The target is RimM, a ribosome maturation factor from a Clostridiales bacterium, and the sequence used may cover just one domain. The site considered here consists of strands and loops toward its C-terminal end.

Target sequence: MSEAQIEVGKYVNTFGIKGEIKIFPYVEYFEDLKQFTIRGKEYKISKMRRNKNVYIVKLKEIDDINDIENLKGSMITINESDKPEPPEGEYYKEDLIGFDVITDEGKNLGQLDDIFNTGANDIYQVGKILLPGIEEVIKEINPKKRQIIVHIIKGLI

The binder is a nanobody of 124 residues, numbered sequentially rather than by an antibody scheme.

Starting sequence: QVQLVESGGGLVQAGDSLTLSCAASGRTSGILAMGWFRQHPGKEREFVASIFWRNGKTYYADSVKGRFTISRDDVKNMVYLQMNSLKPEDTAVYYCAAYAGLVVPDSTEFPDYWGQGTQVTVSS

Backbone model:
Amino acid sequence: MSEAQIEVGKYVNTFGIKGEIKIFPYVEYFEDLKQFTIRGKEYKISKMRRNKNVYIVKLKEIDDINDIENLKGSMITINESDKPEPPEGEYYKEDLIGFDVITDEGKNLGQLDDIFNTGANDIYQVGKILLPGIEEVIKEINPKKRQIIVHIIKGLI
Amino acid sequence: QVQLVESGGGLVQAGDSLTLSCAASGRTSGILAMGWFRQHPGKEREFVASIFWRNGKTYYADSVKGRFTISRDDVKNMVYLQMNSLKPEDTAVYYCAAYAGLVVPDSTEFPDYWGQGTQVTVSS
Repeated sequence: MSEAQIEVGKYVNTFGIKGEIKIFPYVEYFEDLKQFTIRGKEYKISKMRRNKNVYIVKLKEIDDINDIENLKGSMITINESDKPEPPEGEYYKEDLIGFDVITDEGKNLGQLDDIFNTGANDIYQVGKILLPGIEEVIKEINPKKRQIIVHIIKGLI
Repeated sequence: QVQLVESGGGLVQAGDSLTLSCAASGRTSGILAMGWFRQHPGKEREFVASIFWRNGKTYYADSVKGRFTISRDDVKNMVYLQMNSLKPEDTAVYYCAAYAGLVVPDSTEFPDYWGQGTQVTVSS
């Protein structure tokens, strides 16, 4: 039976006639992938390169646009077990969604809903609260407890 | 600096509707959220409504939910408060607020900018 799947990108267009495809990535670690699944079939990556906001990907044994064009628009997934590990002491931001956000005084603000970037900082959204992703505010990320410890002070930013 | 200017306040009768406007000017590119607070005579300012600038998601105090609607025009840097079914208890000075950092709507400590306020008086 198939393993749980993680959505990692979308096949948005073909590139050229030799079977390369453009993929819009959903995850920070897309570049580190060795293989992925489209519509239940696994494909191995022979090479890829970044082009602006997409990756141009060559798949092993796919050498003609006609072999892959019909999958355009499909979701790109991986098995959960194939997810790359982050560097030591680092975290993929998408993995933090759903963590409890707790102040350093013990108040639970709720679960992390989203992280987005405004150009200056990442912003952590917890319900109606927005927290800048800076050292003065984000004090600890604890994956074992699935918790983010934050410090809220007036005028910090 | 960001400057906030409220308008649209006035005297109305119970059951009437009124729309407040707030114009934001200056260095507005860093604003993450805007909102409305109100201050009853002799009381502290209290939260009324807020709106996230990125996605338009709104939040309301329980006392106004269902009667008040916050909205925005992000091209004009305007935020509006549509107040329906007004009650004498809604009589207050209404303040526009903007957040450029931490957004904690239930507290007066976190807005980075405040307007001067506009009076709303609801008579019986």

All structures and binding outcomes here are predictions from a model, and none has been measured in an assay. Each mutant is made from, and compared with, the working design, meaning the best one so far.

Q: The starting design has no reliable placement on the target, so Leu102 in its CDR3 loop has no known partners. What does L102R do?

A: Predicted affinity falls. The placement stays uncertain, so contacts cannot explain why the long, positive side chain fares worse.

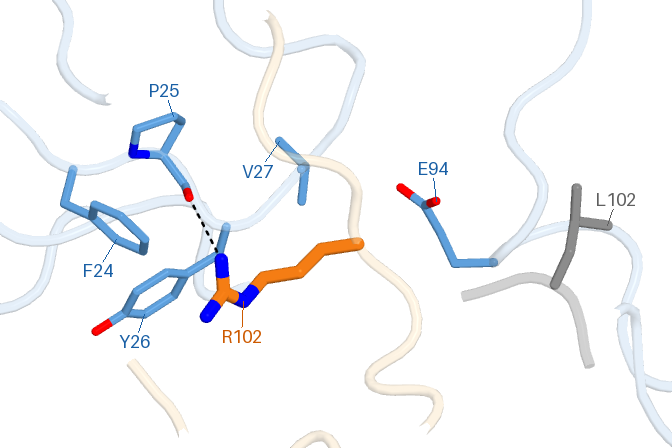
L102R, with the old binder laid onto the new pose, shows the old side chain in gray, the new in orange, and target residues including Phe24, Tyr26 and Glu94 in blue. Throughout, dashed lines are the polar contacts of just the one model drawn; a bond that most other predictions lack is treated as absent in the text.

Q: G101A+F110Y adds a methyl group and a hydroxyl to CDR3, at positions also without known partners. How does the pair fare?

A: Predicted binding is about the same, still with no dependable pose. Neither mutation is kept.

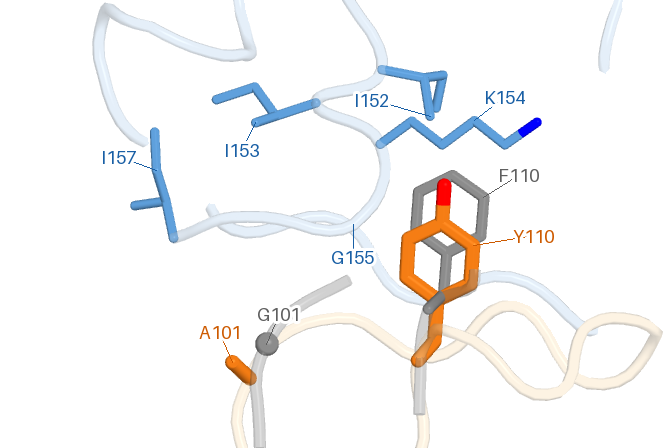
G101A+F110Y is shown with target residues including Ile152, Lys154 and Ile157.

Q: F52W enlarges an aromatic side chain in CDR2 whose contacts are likewise unknown. What follows?

A: Predicted binding is weaker, and there is no trustworthy structure to say why. Phe52 stays.

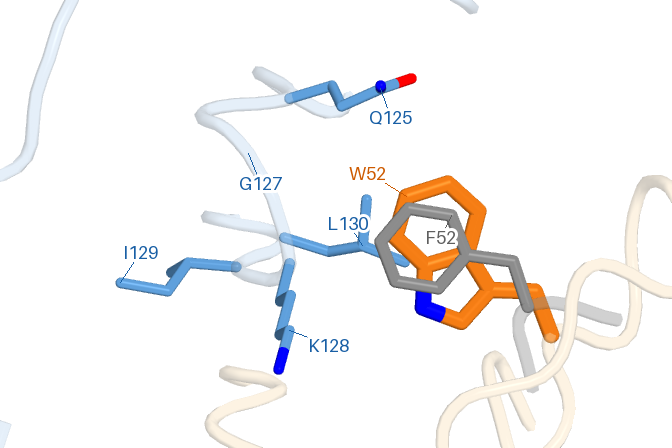
F52W is shown with target residues including Gln125, Lys128 and Leu130.

Q: L102K replaces the unplaced Leu102 with a flexible chain ending in an amine. What is its effect?

A: Predicted affinity falls, and the pose remains unresolved. Together with the arginine result, this hints that positive charge is unwelcome here.

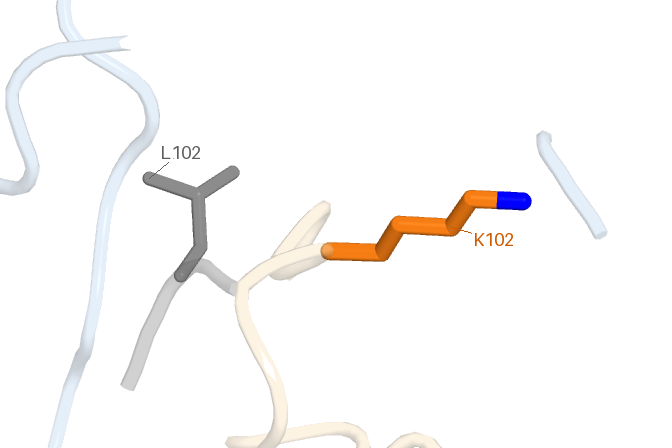
L102K is shown with the old binder laid onto the new pose and no target residue close enough to draw.

Q: L102I keeps the size and hydrophobicity of that same leucine but moves its branch nearer the backbone. Does that matter?

A: Predicted affinity rises sharply, and this becomes the working design. The nanobody now has a defined pose, with Ile102 against the target's Leu131, Pro132, Val137 and Ile152. Since leucine is similarly nonpolar, shape is the likely reason: isoleucine may fit this hydrophobic patch better, or favor an extended backbone beside the target's strand.

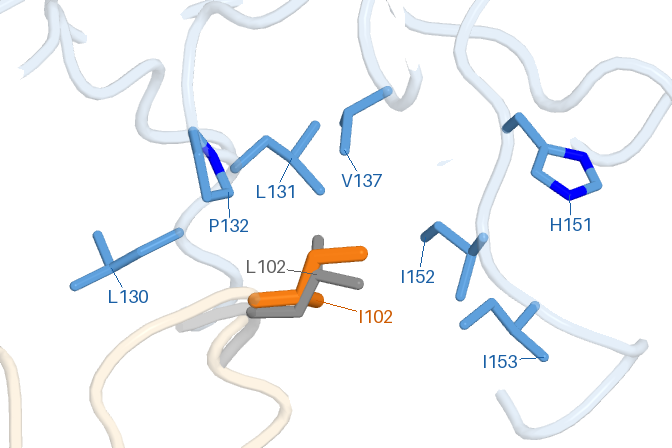
L102I is shown with target residues including Leu131, Pro132, Val137 and Ile152.

Q: Arg54 in CDR2 forms a salt bridge with target Asp114 and rests against target Phe116. What happens with R54H?

A: Predicted binding is stronger, so the mutation is carried forward. His54 gives up the salt bridge but stays against Phe116, while the binder's Phe52 gains contact with target Gln125. A compact ring may suit the aromatic neighbor, and an exposed salt bridge often contributes little because water competes for both charges.

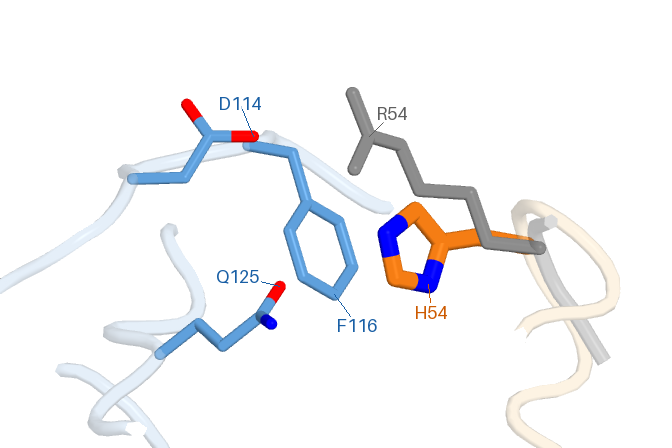
R54H is shown with target Asp114, Phe116 and Gln125.

Q: Asp112 in CDR3 makes a salt bridge with target Lys154. What if D112N removes its charge?

A: Predicted affinity holds roughly steady, and Asp112 is retained. Asn112 hydrogen-bonds to the backbone of target Gly155 and touches target Ile157, while the binder's Glu109 takes over the pairing with Lys154. These gains plausibly offset the loss.

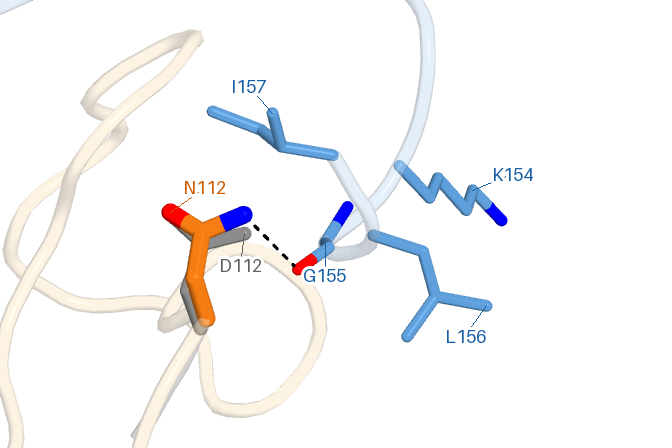
D112N is shown with target Lys154, Gly155, Leu156 and Ile157.

Q: The binder's His54 lies against target Phe116, and Val103 in CDR3 meets target Leu130 through both packing and a hydrogen bond between backbones. What does H54T+V103Y do?

A: Predicted binding is much weaker. Thr54 only grazes Phe116, and the binder's Phe52 loses target Gln125. Tyr103 preserves valine's interactions, and neighboring Val104 gains contact with target Ile157. Poorer CDR2 packing may be responsible, but so may tyrosine's bulk, as the mutations come together.

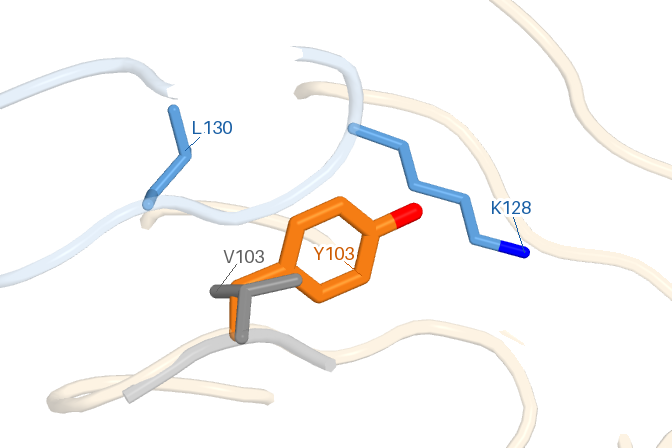
V103Y is shown with target Lys128 and Leu130.

Q: Ala100 in CDR3 has no consistent contact with the target. What comes of enlarging it with A100V?

A: Predicted binding is essentially unchanged, and alanine stays. Valine finds no lasting partner either, which probably explains the indifference.

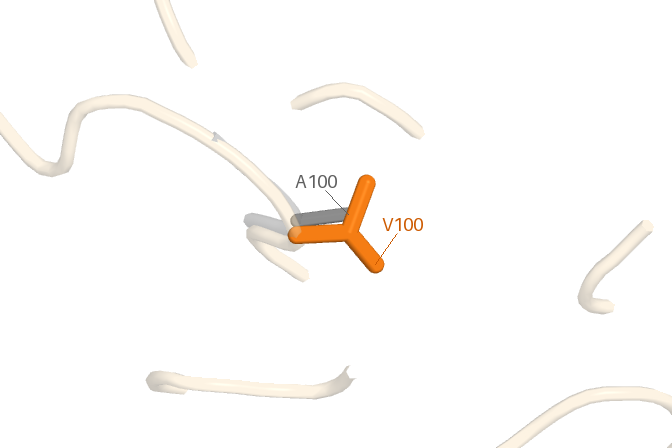
A100V is shown with no target residue near enough to draw.

Q: Phe110 in CDR3 sits against target Ile152 and Lys154 and makes a backbone hydrogen bond to that lysine. How does F110E fare?

A: Predicted affinity falls steeply. Glu110 touches target Leu156 instead, and the binder also loses the Asp112 salt bridge to Lys154 and the Phe52 contact with Gln125. A nearby lysine does not guarantee a good home for an acid: the ring probably serves to cover Ile152 and the lysine's hydrocarbon stem, which glutamate does poorly.

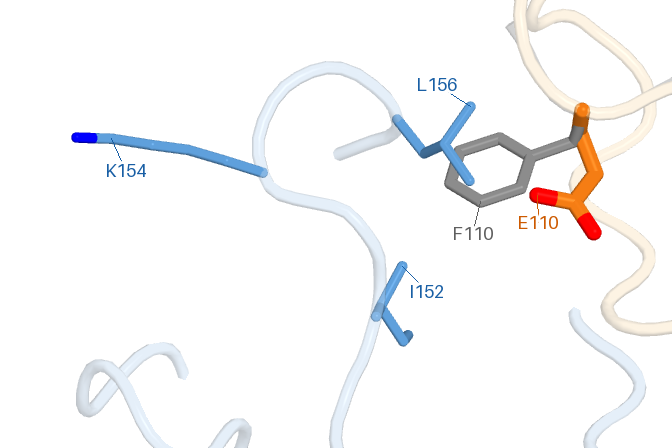
F110E is shown with target Ile152, Lys154 and Leu156.

Q: The binder's Val103 leans on target Leu130 and pairs with its backbone. What is the result of V103D?

A: Predicted binding is far weaker, and the nanobody can no longer be placed reliably. Aspartate is costly to bury beside leucine and favors strand geometry less than valine does, so it may undo both the packing and the backbone pairing.

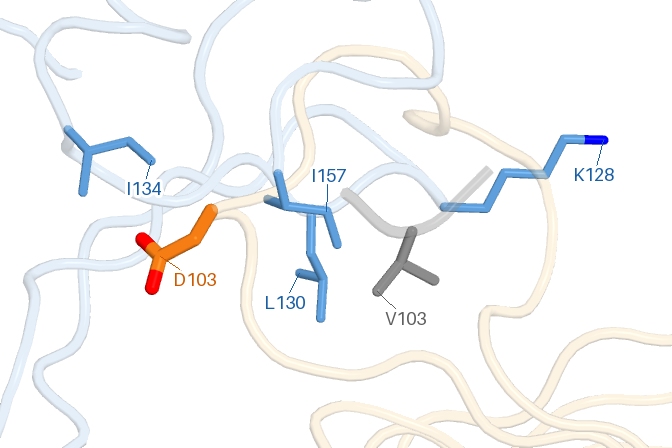
V103D is laid onto the earlier design's pose, with target Lys128, Leu130, Ile134 and Ile157.

Q: Glu109 in CDR3 only brushes target Lys154. What does E109S change?

A: Predicted affinity hardly moves, and the working design stands. Ser109 has no persistent target contact, suggesting that the glutamate contributes little in this setting.

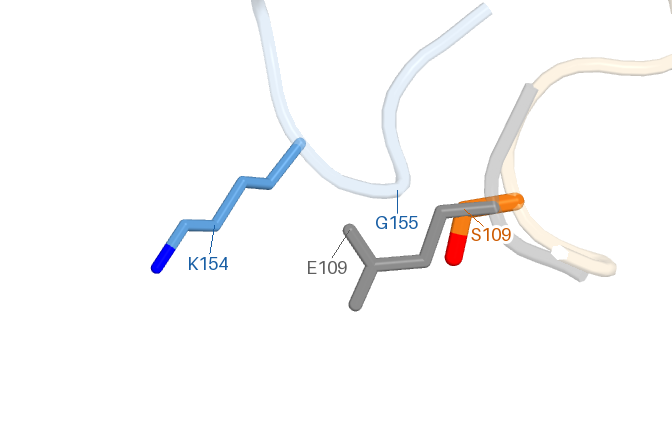
E109S is shown with target Lys154 and Gly155.

Q: Tyr99 in CDR3 has no regular partner on the target, and Glu109 still has its glancing contact with target Lys154. What about Y99F+E109D?

A: Predicted affinity rises, and both mutations join the working design. Phe99 still lacks a steady partner, while Asp109 makes a backbone hydrogen bond to Lys154. Elsewhere in the binder, Val104 gains target Ile157, Phe52 loses target Gln125, and Asp112 loses its salt bridge. CDR3 may settle into a better fit, though neither mutation can be credited alone.

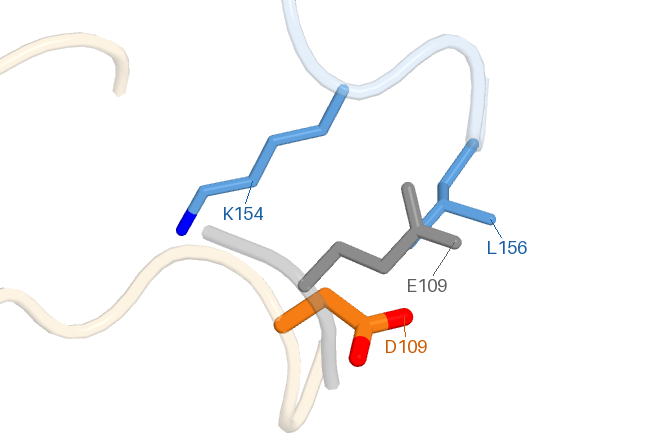
E109D is shown with target Lys154 and Leu156.

Q: In CDR3, Pro105 rests on target Lys128, and Phe110 on target Ile152 and Lys154. What happens with P105W+F110V?

A: Predicted binding is much weaker, with no dependable pose left. Replacing proline may loosen the loop, and valine may be too short to do the ring's job, but the two effects cannot be separated.

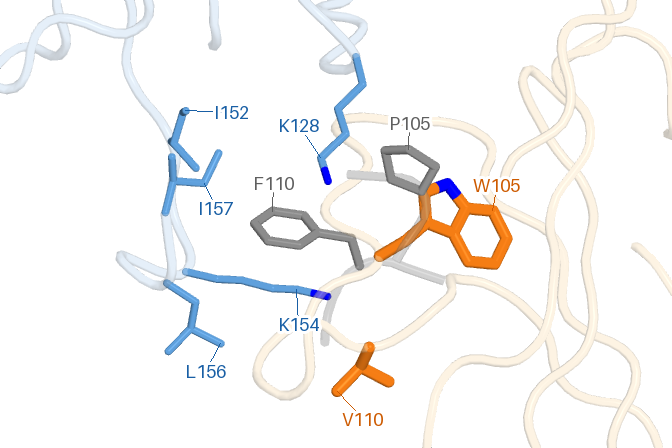
P105W+F110V is laid onto the earlier design's pose, with target residues including Lys128, Ile152 and Lys154.

Q: The binder's Ile102 now nestles against target Leu131, Val137 and Ile152. What does a larger, aromatic side chain do in I102Y?

A: Predicted affinity falls, so isoleucine stays. Tyr102 keeps those partners, adds target Pro132 and Ile153, and hydrogen-bonds to the backbone of target His151. These contacts do not explain the decline. Perhaps fitting the ring strains the loop, or burying its hydroxyl costs more than the bond returns.

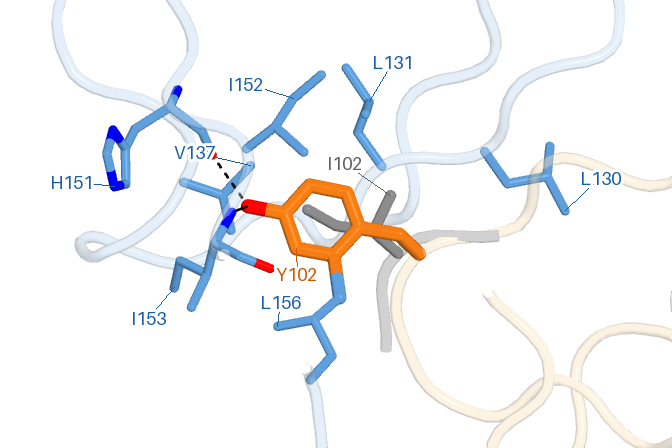
I102Y is shown with target residues including Leu131, Val137, His151 and Ile152.

The best design overall is R54H+Y99F+L102I+E109D. Its predicted binding is far stronger than that of the starting design, and its interface is modelled with moderate confidence.

Final sequence: QVQLVESGGGLVQAGDSLTLSCAASGRTSGILAMGWFRQHPGKEREFVASIFWHNGKTYYADSVKGRFTISRDDVKNMVYLQMNSLKPEDTAVYYCAAFAGIVVPDSTDFPDYWGQGTQVTVSS

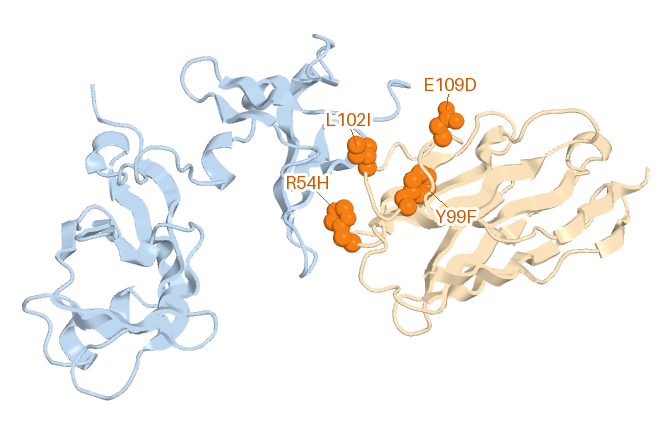
The whole final complex is shown with the target in pale blue, the binder in pale orange, and side chains that differ from the start as orange spheres.

Against this target, the predictions favor a CDR3 that lays well-fitted nonpolar side chains along the site. Position 102 does best with isoleucine, facing target Leu131, Val137 and Ile152. Valine suits position 103, where the backbone pairs with target Leu130, and phenylalanine suits 110, over target Ile152 and Lys154. Around these, the binder's Val104 meets target Ile129 and Ile157, while its Pro105 and Asp106 engage target Lys128 by packing and a salt bridge respectively, although none of these supporting residues is tested alone.

Outside CDR3, the predictions prefer histidine to arginine at 54, beside target Phe116. The binder's Leu32 touches target Thr118 and Ile123, and its Phe52 and Tyr59 lie against target Lys128. Phe99 and Asp109 are favored as a pair, while the mutations tried at 100 and 112 make little difference.

The predictions argue against positive charge or tyrosine at 102, acidic residues at 103 or 110, the combinations H54T+V103Y and P105W+F110V, and, on evidence from the starting design only, tryptophan at 52. Overall, they favor side chains whose shape matches the hydrophobic surface over those that merely add contacts or preserve a salt bridge.